# Shaping an antibody against a GmrSD domain protein

The target is a GmrSD restriction endonuclease domain-containing protein from Bacteroidales: MKELFSKNDRDGFYSWSGLRCFLYEYELHLQDNANSKVTWEDFNKRKKEDTIEHIYPQSANDIYWKKRFGHLKPTERRLYLNSLGNLLLLSRSKNSKLQNYDFDKKKCLKSKEGKDIGYYNGSYSEIEVAKESEWTTERIKERGLSMLQFMEERWKFKFKDWEIEKEEIQFPRK

The starting binder is an antibody Fv: VH: QVQLQESGPGLVAPSQSLSITCTVSGFPLTFYRFNWVRQPPGKGLEWLGMIRLLGVTEYNSALKSRLSISKDNSKSQVFLKMNSLHTDDTARYYCARENIINFIYWGQGTTLTVSS VL: DIVLTQSPASLSASVGETVTITCRASGNVIHSVAWYQQKQGKSPQLLVYYARRLADGVPSRFSGSGSGTQYSLKINSLQPDDFGSYYCQHDRGNKYTFGGGTKLEIK

This is the structural model for those sequences.
């Protein structure tokens, strides 16, 4: 855990081996099931079915994303891209369908059969994200800091006891 | 068990200030957004403002100059302050917890009467 | 700020009837619409969120619909417990606005 926070990695939290486990624990937290037990067997079975979604996408060619992130330097965009607050756990089938669409479409996408397949009809993590009217650098920061605060509570530590500020971990300065 | 309870002065003179406290229990204050809503007698609901998880606030634009929302995580309390009261600020004032589904948990509300 | 215009302001109906309450937004709210019920002397209770999703414990005779600037709450087969006031709400732009309310009265 602590070692992750001392690295300056271009892939940020996206390359963290504990990411999927953390995102699952975060989902349980949002369901207000703090006393729910998650067996290692149940987690591993689900792990094969889930993939990591970049809400602000890797190939952000839509004007929606350019308007909101296009003014940033490429290195800054990559930091936001791989920031904890920009990462979601989705089913493999849903992730492939959401692609690089604008945020509004990611929230309310329908299948050809008219079935809701966007964030509005998803997990509590997806619904949390869908609650935002826009997806911006500020929303990524806020979600990321909230997730780090949960990490401190869930695993009973404080980043400041390691002389680490949560804002610095999420978005290291230059 | 999630609980919210508002407490306030009940009666206040015009031009004075209001301070209402929402005391919460059954959950950590730090993981939720909180909203203030008022309802004048016989009238509809009016959103006043919100405080986000990390302390950023948003206000009803018509009332912004008179409103201040804050919280104390250690006391499990959320505060509403309103300055320069008018008689038409007479209402029942609610706090509501917002998680990821709009306002599920509401307090019972506390009544404020603004009268000379 | 987006303004919500709710109609009708008052509605009389009998048990067993179906009623529809509408909410028009001054701008596109992209499904960020909720519906609340408030019985006299009680706090509001959430019925519908994200335009179409029922809150836990809400009977299926309640339904939400709409898109863009036009949204509706439909109540099929009114029960005695359904009489009270109804409010729409949006949260687009990180600000919340309530509609003016609809008082649903027994005929």
């Amino acid at each position: 855990m602590k070692e992750l926070f001392s690295k300056n990695d271009r892939d940020g939290f996206y390359s963290w081996s504990g990411l999927r486990c953390f995102l699952y624990e975060y989902e349980l937290h949002l369901q207000d099931n703090a006393n729910s037990k998650v067996t290692w067997e149940d987690f591993n079975k689900r792990k094969k079915e889930d993939t990591i979604e970049h809400i602000y996408p890797q190939s952000a060619n839509d004007i929606y994303w350019k308007k909101r992130f296009g003014h940033l330097k490429p290195t800054e965009r990559r930091l936001y891209l791989n920031s904890l607050g920009n990462l979601l756990l989705l089913s493999r089938s849903k992730n492939s369908k959401l692609q690089n669409y604008d945020f509004d479409k990611k929230k309310c996408l329908k299948s050809k059969e008219g079935k809701d397949i966007g964030y509005y009809n998803g997990s509590y993590s997806e619904i949390e994200v869908a609650k935002e009217s826009e997806w911006t650098t500020e929303r990524i920061k806020e979600r990321g800091l909230s997730m780090l605060q949960f990490m401190e509570e869930r695993w009973k530590f404080k980043f400041k006891d390691w002389e680490i500020e949560k804002e610095e971990i999420q978005f290291p300065r230059k | 068990q999630v609980q919210l309870q508002e407490s306030g002065p009940g009666l206040v003179a015009p031009s004075q200030s209001l301070s209402i406290t929402c005391t919460v229990s059954g959950f950590p204050l730090t993981f939720y957004r909180f909203n203030w809503v008022r309802q004048p007698p016989g009238k509809g609901l009016e959103w006043l403002g919100m405080i986000r998880l990390l302390g950023v606030t948003e206000y009803n634009s018509a009332l912004k100059s008179r409103l201040s929302i804050s919280k104390d995580n250690s006391k499990s309390q959320v505060f509403l302050k309103m300055n320069s009261l008018h008689t038409d600020d007479t209402a029942r004032y609610y706090c509501a917890r917002e998680n990821i589904i709009n306002f599920i948990y509401w307090g019972q509300g506390t009544t404020l009467t603004v009268s000379s | 700020d987006i303004v919500l215009t709710q109609s009708p302001a008052s509605l009389s109906a009998s048990v067993g009837e179906t009623v529809t309450i509408t909410c028009r937004a001054s701008g596109n709210v992209i499904h960020s619409v909720a519906w609340y019920q408030q019985k006299q002397g009680k706090s509001p209770q959430l019925l519908v969120y994200y335009a179409r999703r029922l809150a836990d414990g809400v009977p299926s005779r309640f339904s939400g619909s709409g898109s863009g600037t036009q949204y509706s709450l439909k109540i099929n087969s009114l029960q005695p417990d359904d009489f009270g006031s109804y409010y729409c709400q949006h949260d687009r732009g990180n600000k919340y606005t309530f509609g003016g309310g609809t008082k649903l009265e027994i005929k």

The site is largely helical. Target Y120, Y124 and I127 offer a hydrophobic patch, K131, E132, R139 and E142 form a charged cluster, and L145 and Q149 continue along a helix.

Every structure and outcome here is computed rather than measured, with designs judged at their predicted interface. Numbering is sequential along each chain, and residues without a heavy-chain or light-chain label belong to the target. Each trial starts from the working design, the best so far.

## Around the charged cluster

What happens with heavy-chain R to Y at position 33 and I to S at 101, plus light-chain G to A at 93? The arginine forms a salt bridge with E132, while the isoleucine grazes Y124 and the glycine S133. The result is far inferior by the score and is dropped. No reliable pose emerges, so blaming the lost charge pair is only a guess.

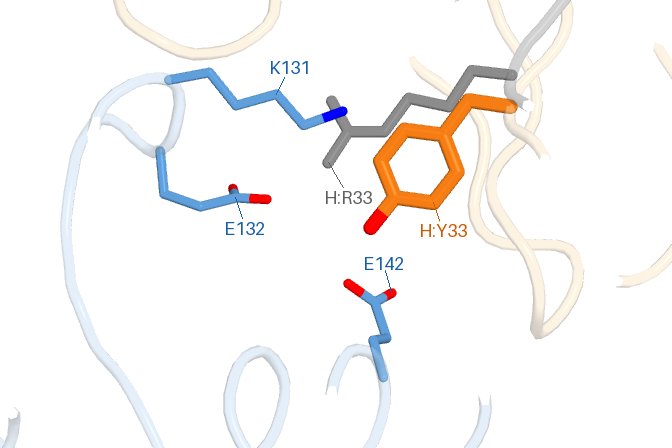
Heavy-chain R to Y at position 33, with the old side chain gray, the new one orange, and target K131, E132 and E142 blue. Only one of the repeated predictions is pictured each time, with dashes for its possible hydrogen bonds; a bond that most other predictions lack is treated as absent in the text.

How about heavy-chain L to E at position 54, I to L at 100 and N to M at 102? The old residues respectively touch L145, rest against Y124 and E128, and brush K131. These swaps are expected to hurt, so the starting design stays. The new leucine adds I127, but the glutamate gives up L145 and sits near E142, where repulsion is a plausible cost.

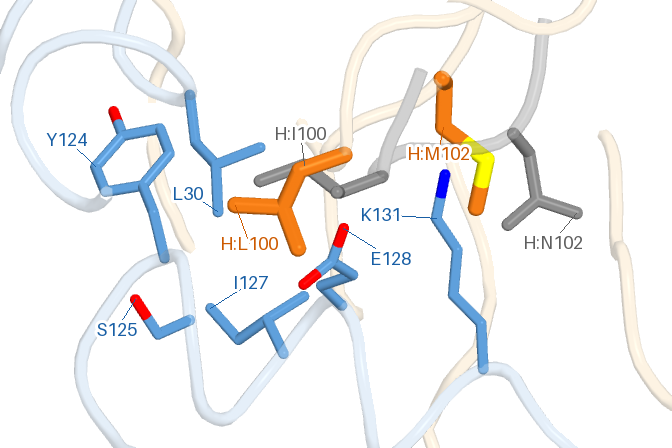
Heavy-chain I to L at position 100 and N to M at 102, with target Y124, I127, E128 and K131.

What comes of light-chain S to F at position 32, D to L at 91 and N to D at 94? The serine has no lasting contact, the aspartate pairs with K131, and the asparagine skims E132, S133 and R139. This version is expected to be a stronger binder and becomes the working design. The phenylalanine nestles against Y120, I127, A130 and K131, the leucine holds K131 through a backbone hydrogen bond, and the new aspartate bonds to S133 and R139 despite nearby E132. Added burial and polar contacts together probably outweigh the lost salt bridge.

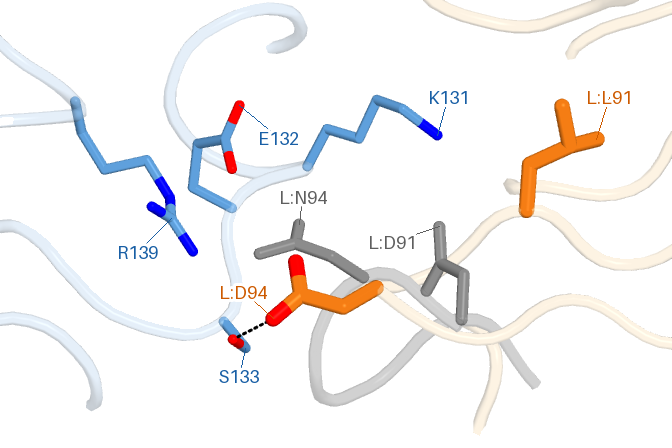
Light-chain N to D at position 94 and D to L at 91, with target K131, E132, S133 and R139.

What if heavy-chain R to E at position 52 joins light-chain I to W at 30 and Y to N at 49? The arginine bridges E132 and E142 beside R139, the isoleucine touches Y120, and the tyrosine grazes Y124. Predicted binding hardly moves, and nothing is kept. The glutamate pairs with R139 but faces E142, suggesting that this mixed cluster offers either charge both attraction and repulsion. The tryptophan adds C108.

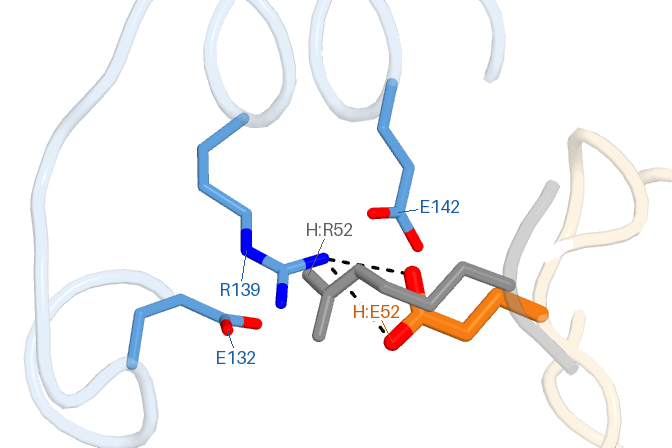
Heavy-chain R to E at position 52, with target E132, R139 and E142.

Do heavy-chain I to Q at position 100 and light-chain I to M at 30 matter? The former isoleucine contacts target L30 and E128 and has a backbone hydrogen bond to K131; the latter meets Y120. The pair is level by the score and is set aside. Glutamine retains E128 and K131, hinting that this spot need not be hydrophobic, while methionine picks up C108.

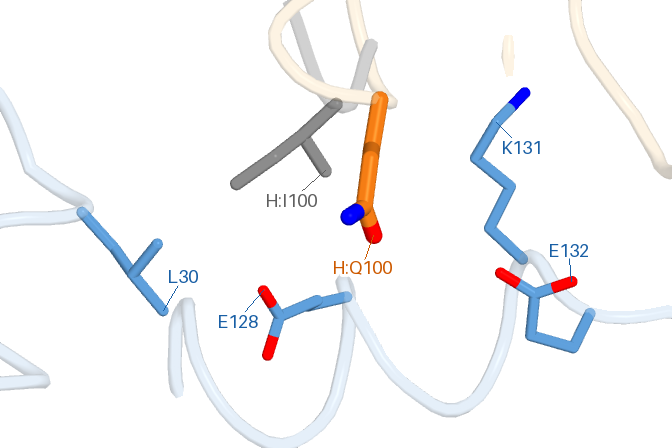
Heavy-chain I to Q at position 100, with target L30, E128 and K131.

## The Q149 helix and the hydrophobic patch

What follows heavy-chain L to P at position 54, with light-chain G to D at 93 and Y to R at 96? The leucine now lies against E138 and E142, while the glycine's backbone and the tyrosine hydrogen-bond to K131. The trial is predicted to weaken binding and is discarded. Proline finds contacts from E142 to Q149, but those bonds to K131 vanish. Placing arginine beside that lysine probably adds repulsion.

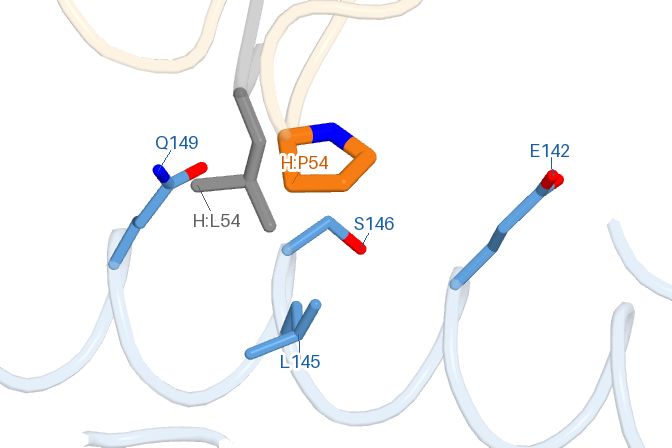
Heavy-chain L to P at position 54, the old binder overlaid on the new pose, with target E142, L145, S146 and Q149.

And heavy-chain L to N at position 54, with light-chain Y to R at 50 and Y to N at 96? The leucine meets E138 and E142, light-chain Y50 touches I127 and bonds to Y120's backbone, and light-chain Y96 bonds to K131. A weaker binder is expected, so the working design stands. Arginine keeps I127, but the tyrosines' hydrogen bonds go and neither asparagine makes firm contact, which likely loosens the fit.

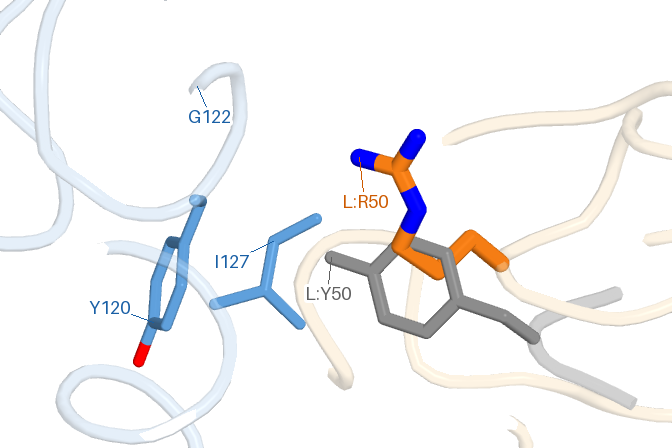
Light-chain Y to R at position 50, with target Y120, G122 and I127.

Where do heavy-chain F to D at position 31 and light-chain R to S at 53 lead? The phenylalanine leans on Q149, and the arginine touches and hydrogen-bonds to Y124. Little change is predicted, and neither is adopted. The pose shifts, aspartate bonds to Q149, and serine lets go of Y124, so gains and losses may cancel.

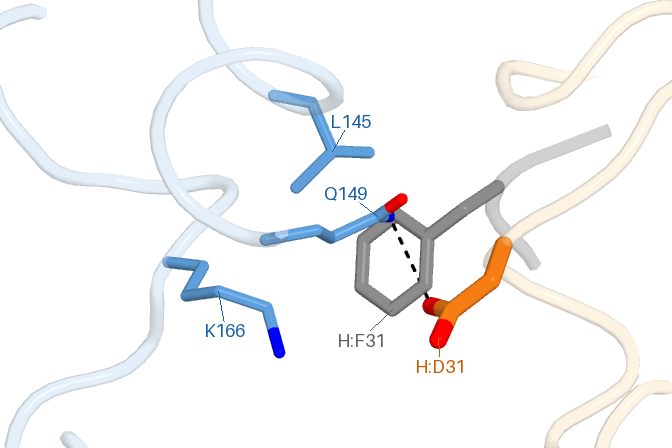
Heavy-chain F to D at position 31, with target L145, Q149 and K166.

What about heavy-chain F to W at position 31, plus light-chain F to R at 32 and Y to P at 96? Heavy-chain F31 touches Q149, light-chain F32 covers Y120, I127, A130 and K131, and the tyrosine bonds to K131. This set is expected to hurt badly and is rejected. Tryptophan moves to H29, F150 and E153, while arginine keeps Y120 and I127. Neither light-chain replacement holds K131, a likely part of the damage.

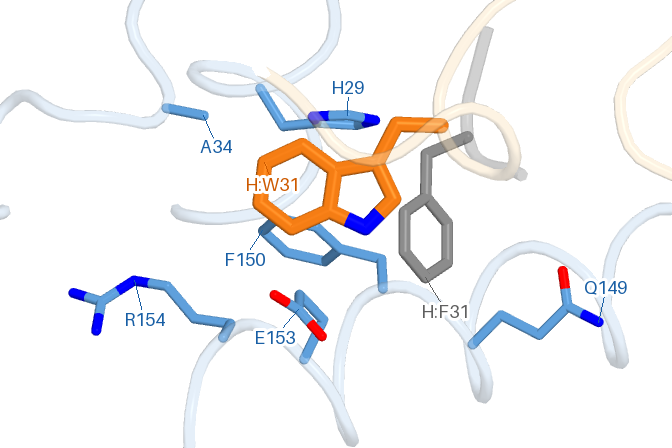
Heavy-chain F to W at position 31, the old binder overlaid on the new pose, with target H29, Q149, F150 and E153.

How do heavy-chain T to S at position 30 and light-chain I to L at 30 fare? The threonine currently has no stable partner, and the isoleucine touches Y120. Together they are predicted to strengthen binding, and both are carried forward. Serine makes a backbone hydrogen bond to Q149, leucine adds C108, and heavy-chain R33 and L53 gain bonds to E142. Tryptophan and methionine also reach C108 in neutral trials, so that contact alone seems an insufficient explanation.

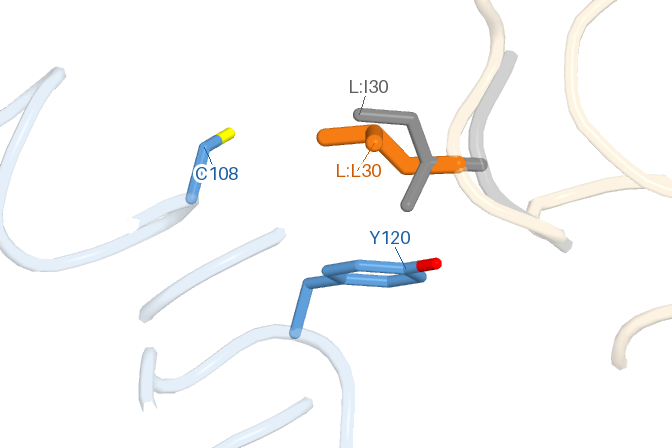
Light-chain I to L at position 30, with target C108 and Y120.

What is the effect of heavy-chain I to Y at position 100 with light-chain R to L at 53? The isoleucine meets target L30 and E128, and the arginine holds Y124. The designs are about equal by the score, so nothing changes. Tyrosine adds I127 while leucine loses Y124, perhaps an even trade.

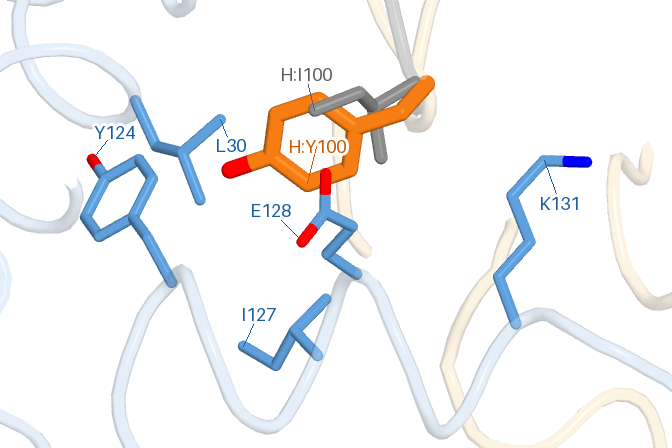
Heavy-chain I to Y at position 100, with target L30, I127 and E128.

## Charges at the center and rim

What results from heavy-chain Y to L at position 32 and R to L at 52, plus light-chain D to S at 94? The tyrosine bonds to N33, the arginine bridges E132 and E142, and the aspartate now only brushes S133 and R139. This is expected to be a much weaker binder and is dropped. The pose shifts, heavy-chain L52 finds no partner, and heavy-chain R33 also loses its salt bridges. Leaving the charged cluster unpaired is the likely cost.

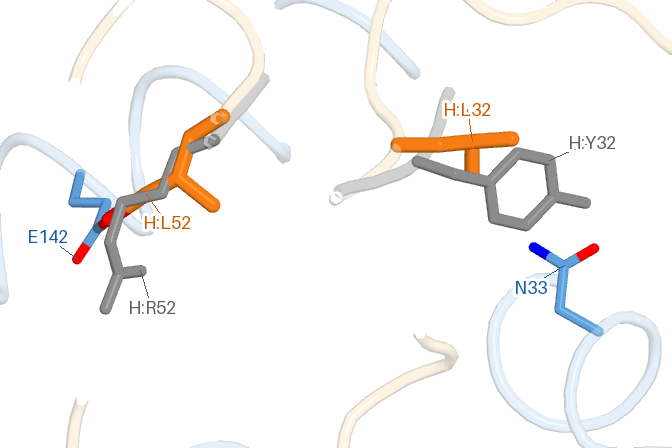
Heavy-chain R to L at position 52 and Y to L at 32, the old binder overlaid on the new pose, with target N33 and E142.

How does heavy-chain F to K at position 31 combine with light-chain H to R at 31 and R to Y at 92? The phenylalanine touches Q149, the histidine touches Y120, and the arginine sits near positively charged K107. The combination is superior by the score and becomes the working design. Lysine keeps Q149 and pairs with E153. The new arginine keeps Y120, pairs with D116 and bonds to N121. Tyrosine hydrogen-bonds to K107 and lies against K131 and S133. Better charge matching probably helps, though no swap is tested alone.

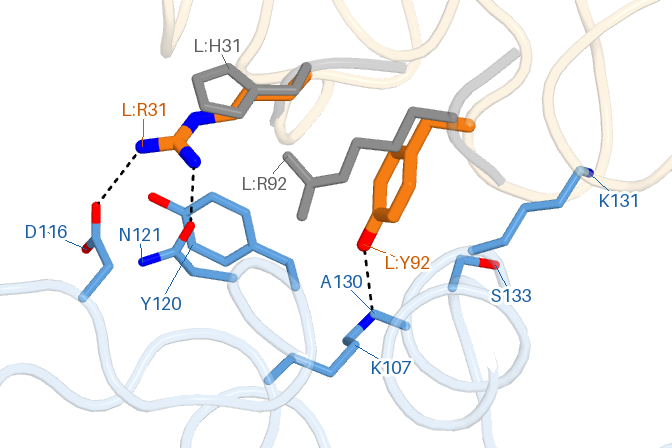
Light-chain R to Y at position 92 and H to R at 31, with target K107, D116, Y120, N121, K131 and S133.

## Where the CDR2 loops meet the target

What do heavy-chain L to V at position 54 and I to Y at 100 do alongside light-chain Y to S at 50? The leucine now spans K141, E142 and L145, the isoleucine meets E128, and the tyrosine holds Y120 and I127. They are predicted to weaken binding and are not kept. The new tyrosine adds K131, but valine retains only L145 and serine loses touch. The shorter side chains probably leave gaps.

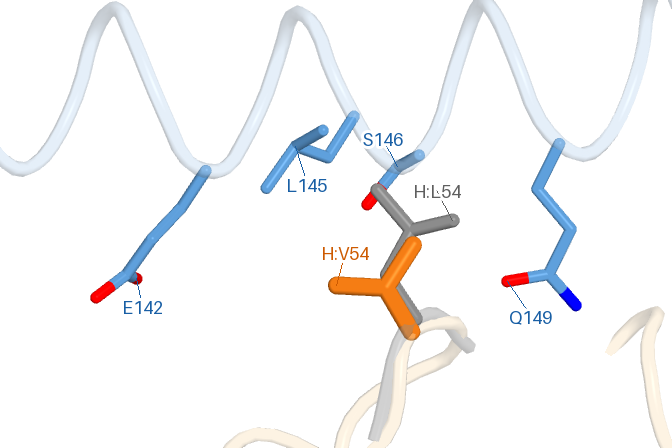
Heavy-chain L to V at position 54, the old binder overlaid on the new pose, with target E142, L145 and S146.

What about heavy-chain L to E at position 54 with light-chain R to Y at 31? The leucine covers K141, E142 and L145, and the arginine engages D116, Y120 and N121. Inferior by the score, this pair is left behind. Glutamate again crowds E142, and tyrosine keeps only Y120, so repulsion and lost polar bonds may both contribute.

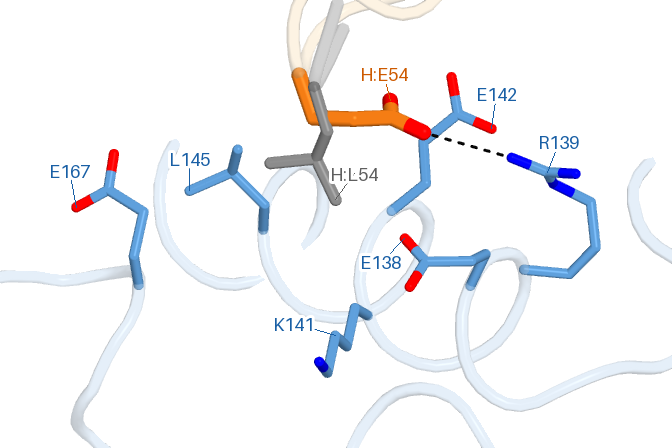
Heavy-chain L to E at position 54, with target K141, E142 and L145.

Does anything change with heavy-chain E to L at position 98 and light-chain R to W at 53? The glutamate pairs with K131, and the arginine bonds to Y124. The swaps are expected neither to help nor to hurt, and the working design remains. Leucine rests on K131 and tryptophan on Y124 and I127, while light-chain R31 loses D116. Nonpolar contact may offset the missing polar bonds.

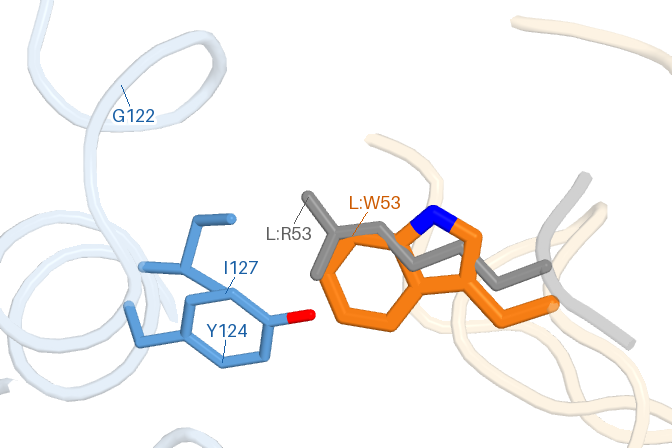
Light-chain R to W at position 53, with target G122, Y124 and I127.

How do heavy-chain L to Y at position 54 and V to N at 56 fare with light-chain G to T at 93? The leucine touches K141, E142 and L145, the valine touches E138, and the glycine bonds to K131 backbone to backbone. The trial is predicted to weaken binding greatly and is rejected. Threonine keeps that bond and adds S133, but tyrosine holds only L145 and asparagine merely skims E142. Heavy-chain R52 and L53 also lose contacts, suggesting that the whole loop sits less snugly.

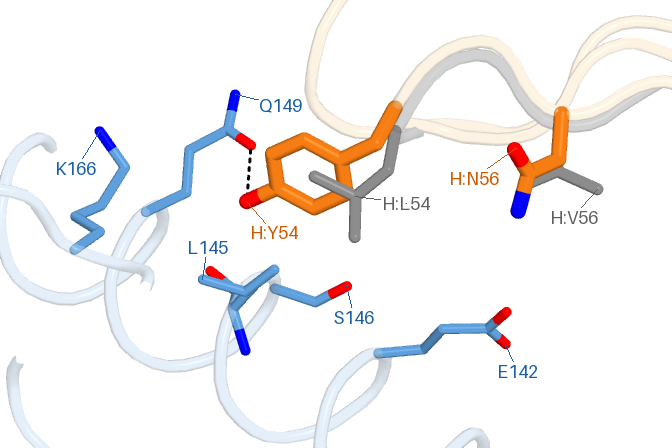
Heavy-chain L to Y at position 54 and V to N at 56, the old binder overlaid on the new pose, with target E142, L145 and S146.

## The whole interface

The best design carries heavy-chain S30 and K31 with light-chain L30, R31, F32, L91, Y92 and D94. It is far superior to the start by the score, and its interface is predicted with confidence.

Its sequence is: VH: QVQLQESGPGLVAPSQSLSITCTVSGFPLSKYRFNWVRQPPGKGLEWLGMIRLLGVTEYNSALKSRLSISKDNSKSQVFLKMNSLHTDDTARYYCARENIINFIYWGQGTTLTVSS VL: DIVLTQSPASLSASVGETVTITCRASGNVLRFVAWYQQKQGKSPQLLVYYARRLADGVPSRFSGSGSGTQYSLKINSLQPDDFGSYYCQHLYGDKYTFGGGTKLEIK

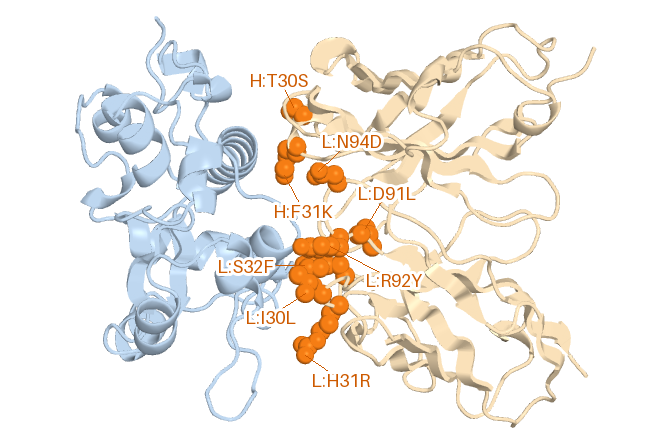
The final complex, with the target pale blue, the binder pale orange, and side chains that differ from the start as orange spheres.

The predictions favor matched charges: heavy-chain R33 and R52 facing E132 and E142, light-chain D94 facing R139, and, at the rim, heavy-chain K31 and light-chain R31 reaching E153 and D116. They also favor aromatic rings, with light-chain F32 and Y50 on the hydrophobic patch and light-chain Y92 and Y96 hydrogen-bonding to K107 and K131.

Leucine appears to suit heavy-chain position 54, against K141, E142 and L145, and glycine suits light-chain position 93, beside K131. Every trial replacing either does worse, though always alongside other swaps. Heavy-chain position 100 and light-chain position 53 look more tolerant.

The predictions argue against stripping charge from the heavy-chain arginines, replacing the light-chain aromatics, or placing a like charge beside E142 or K131 without a compensating partner.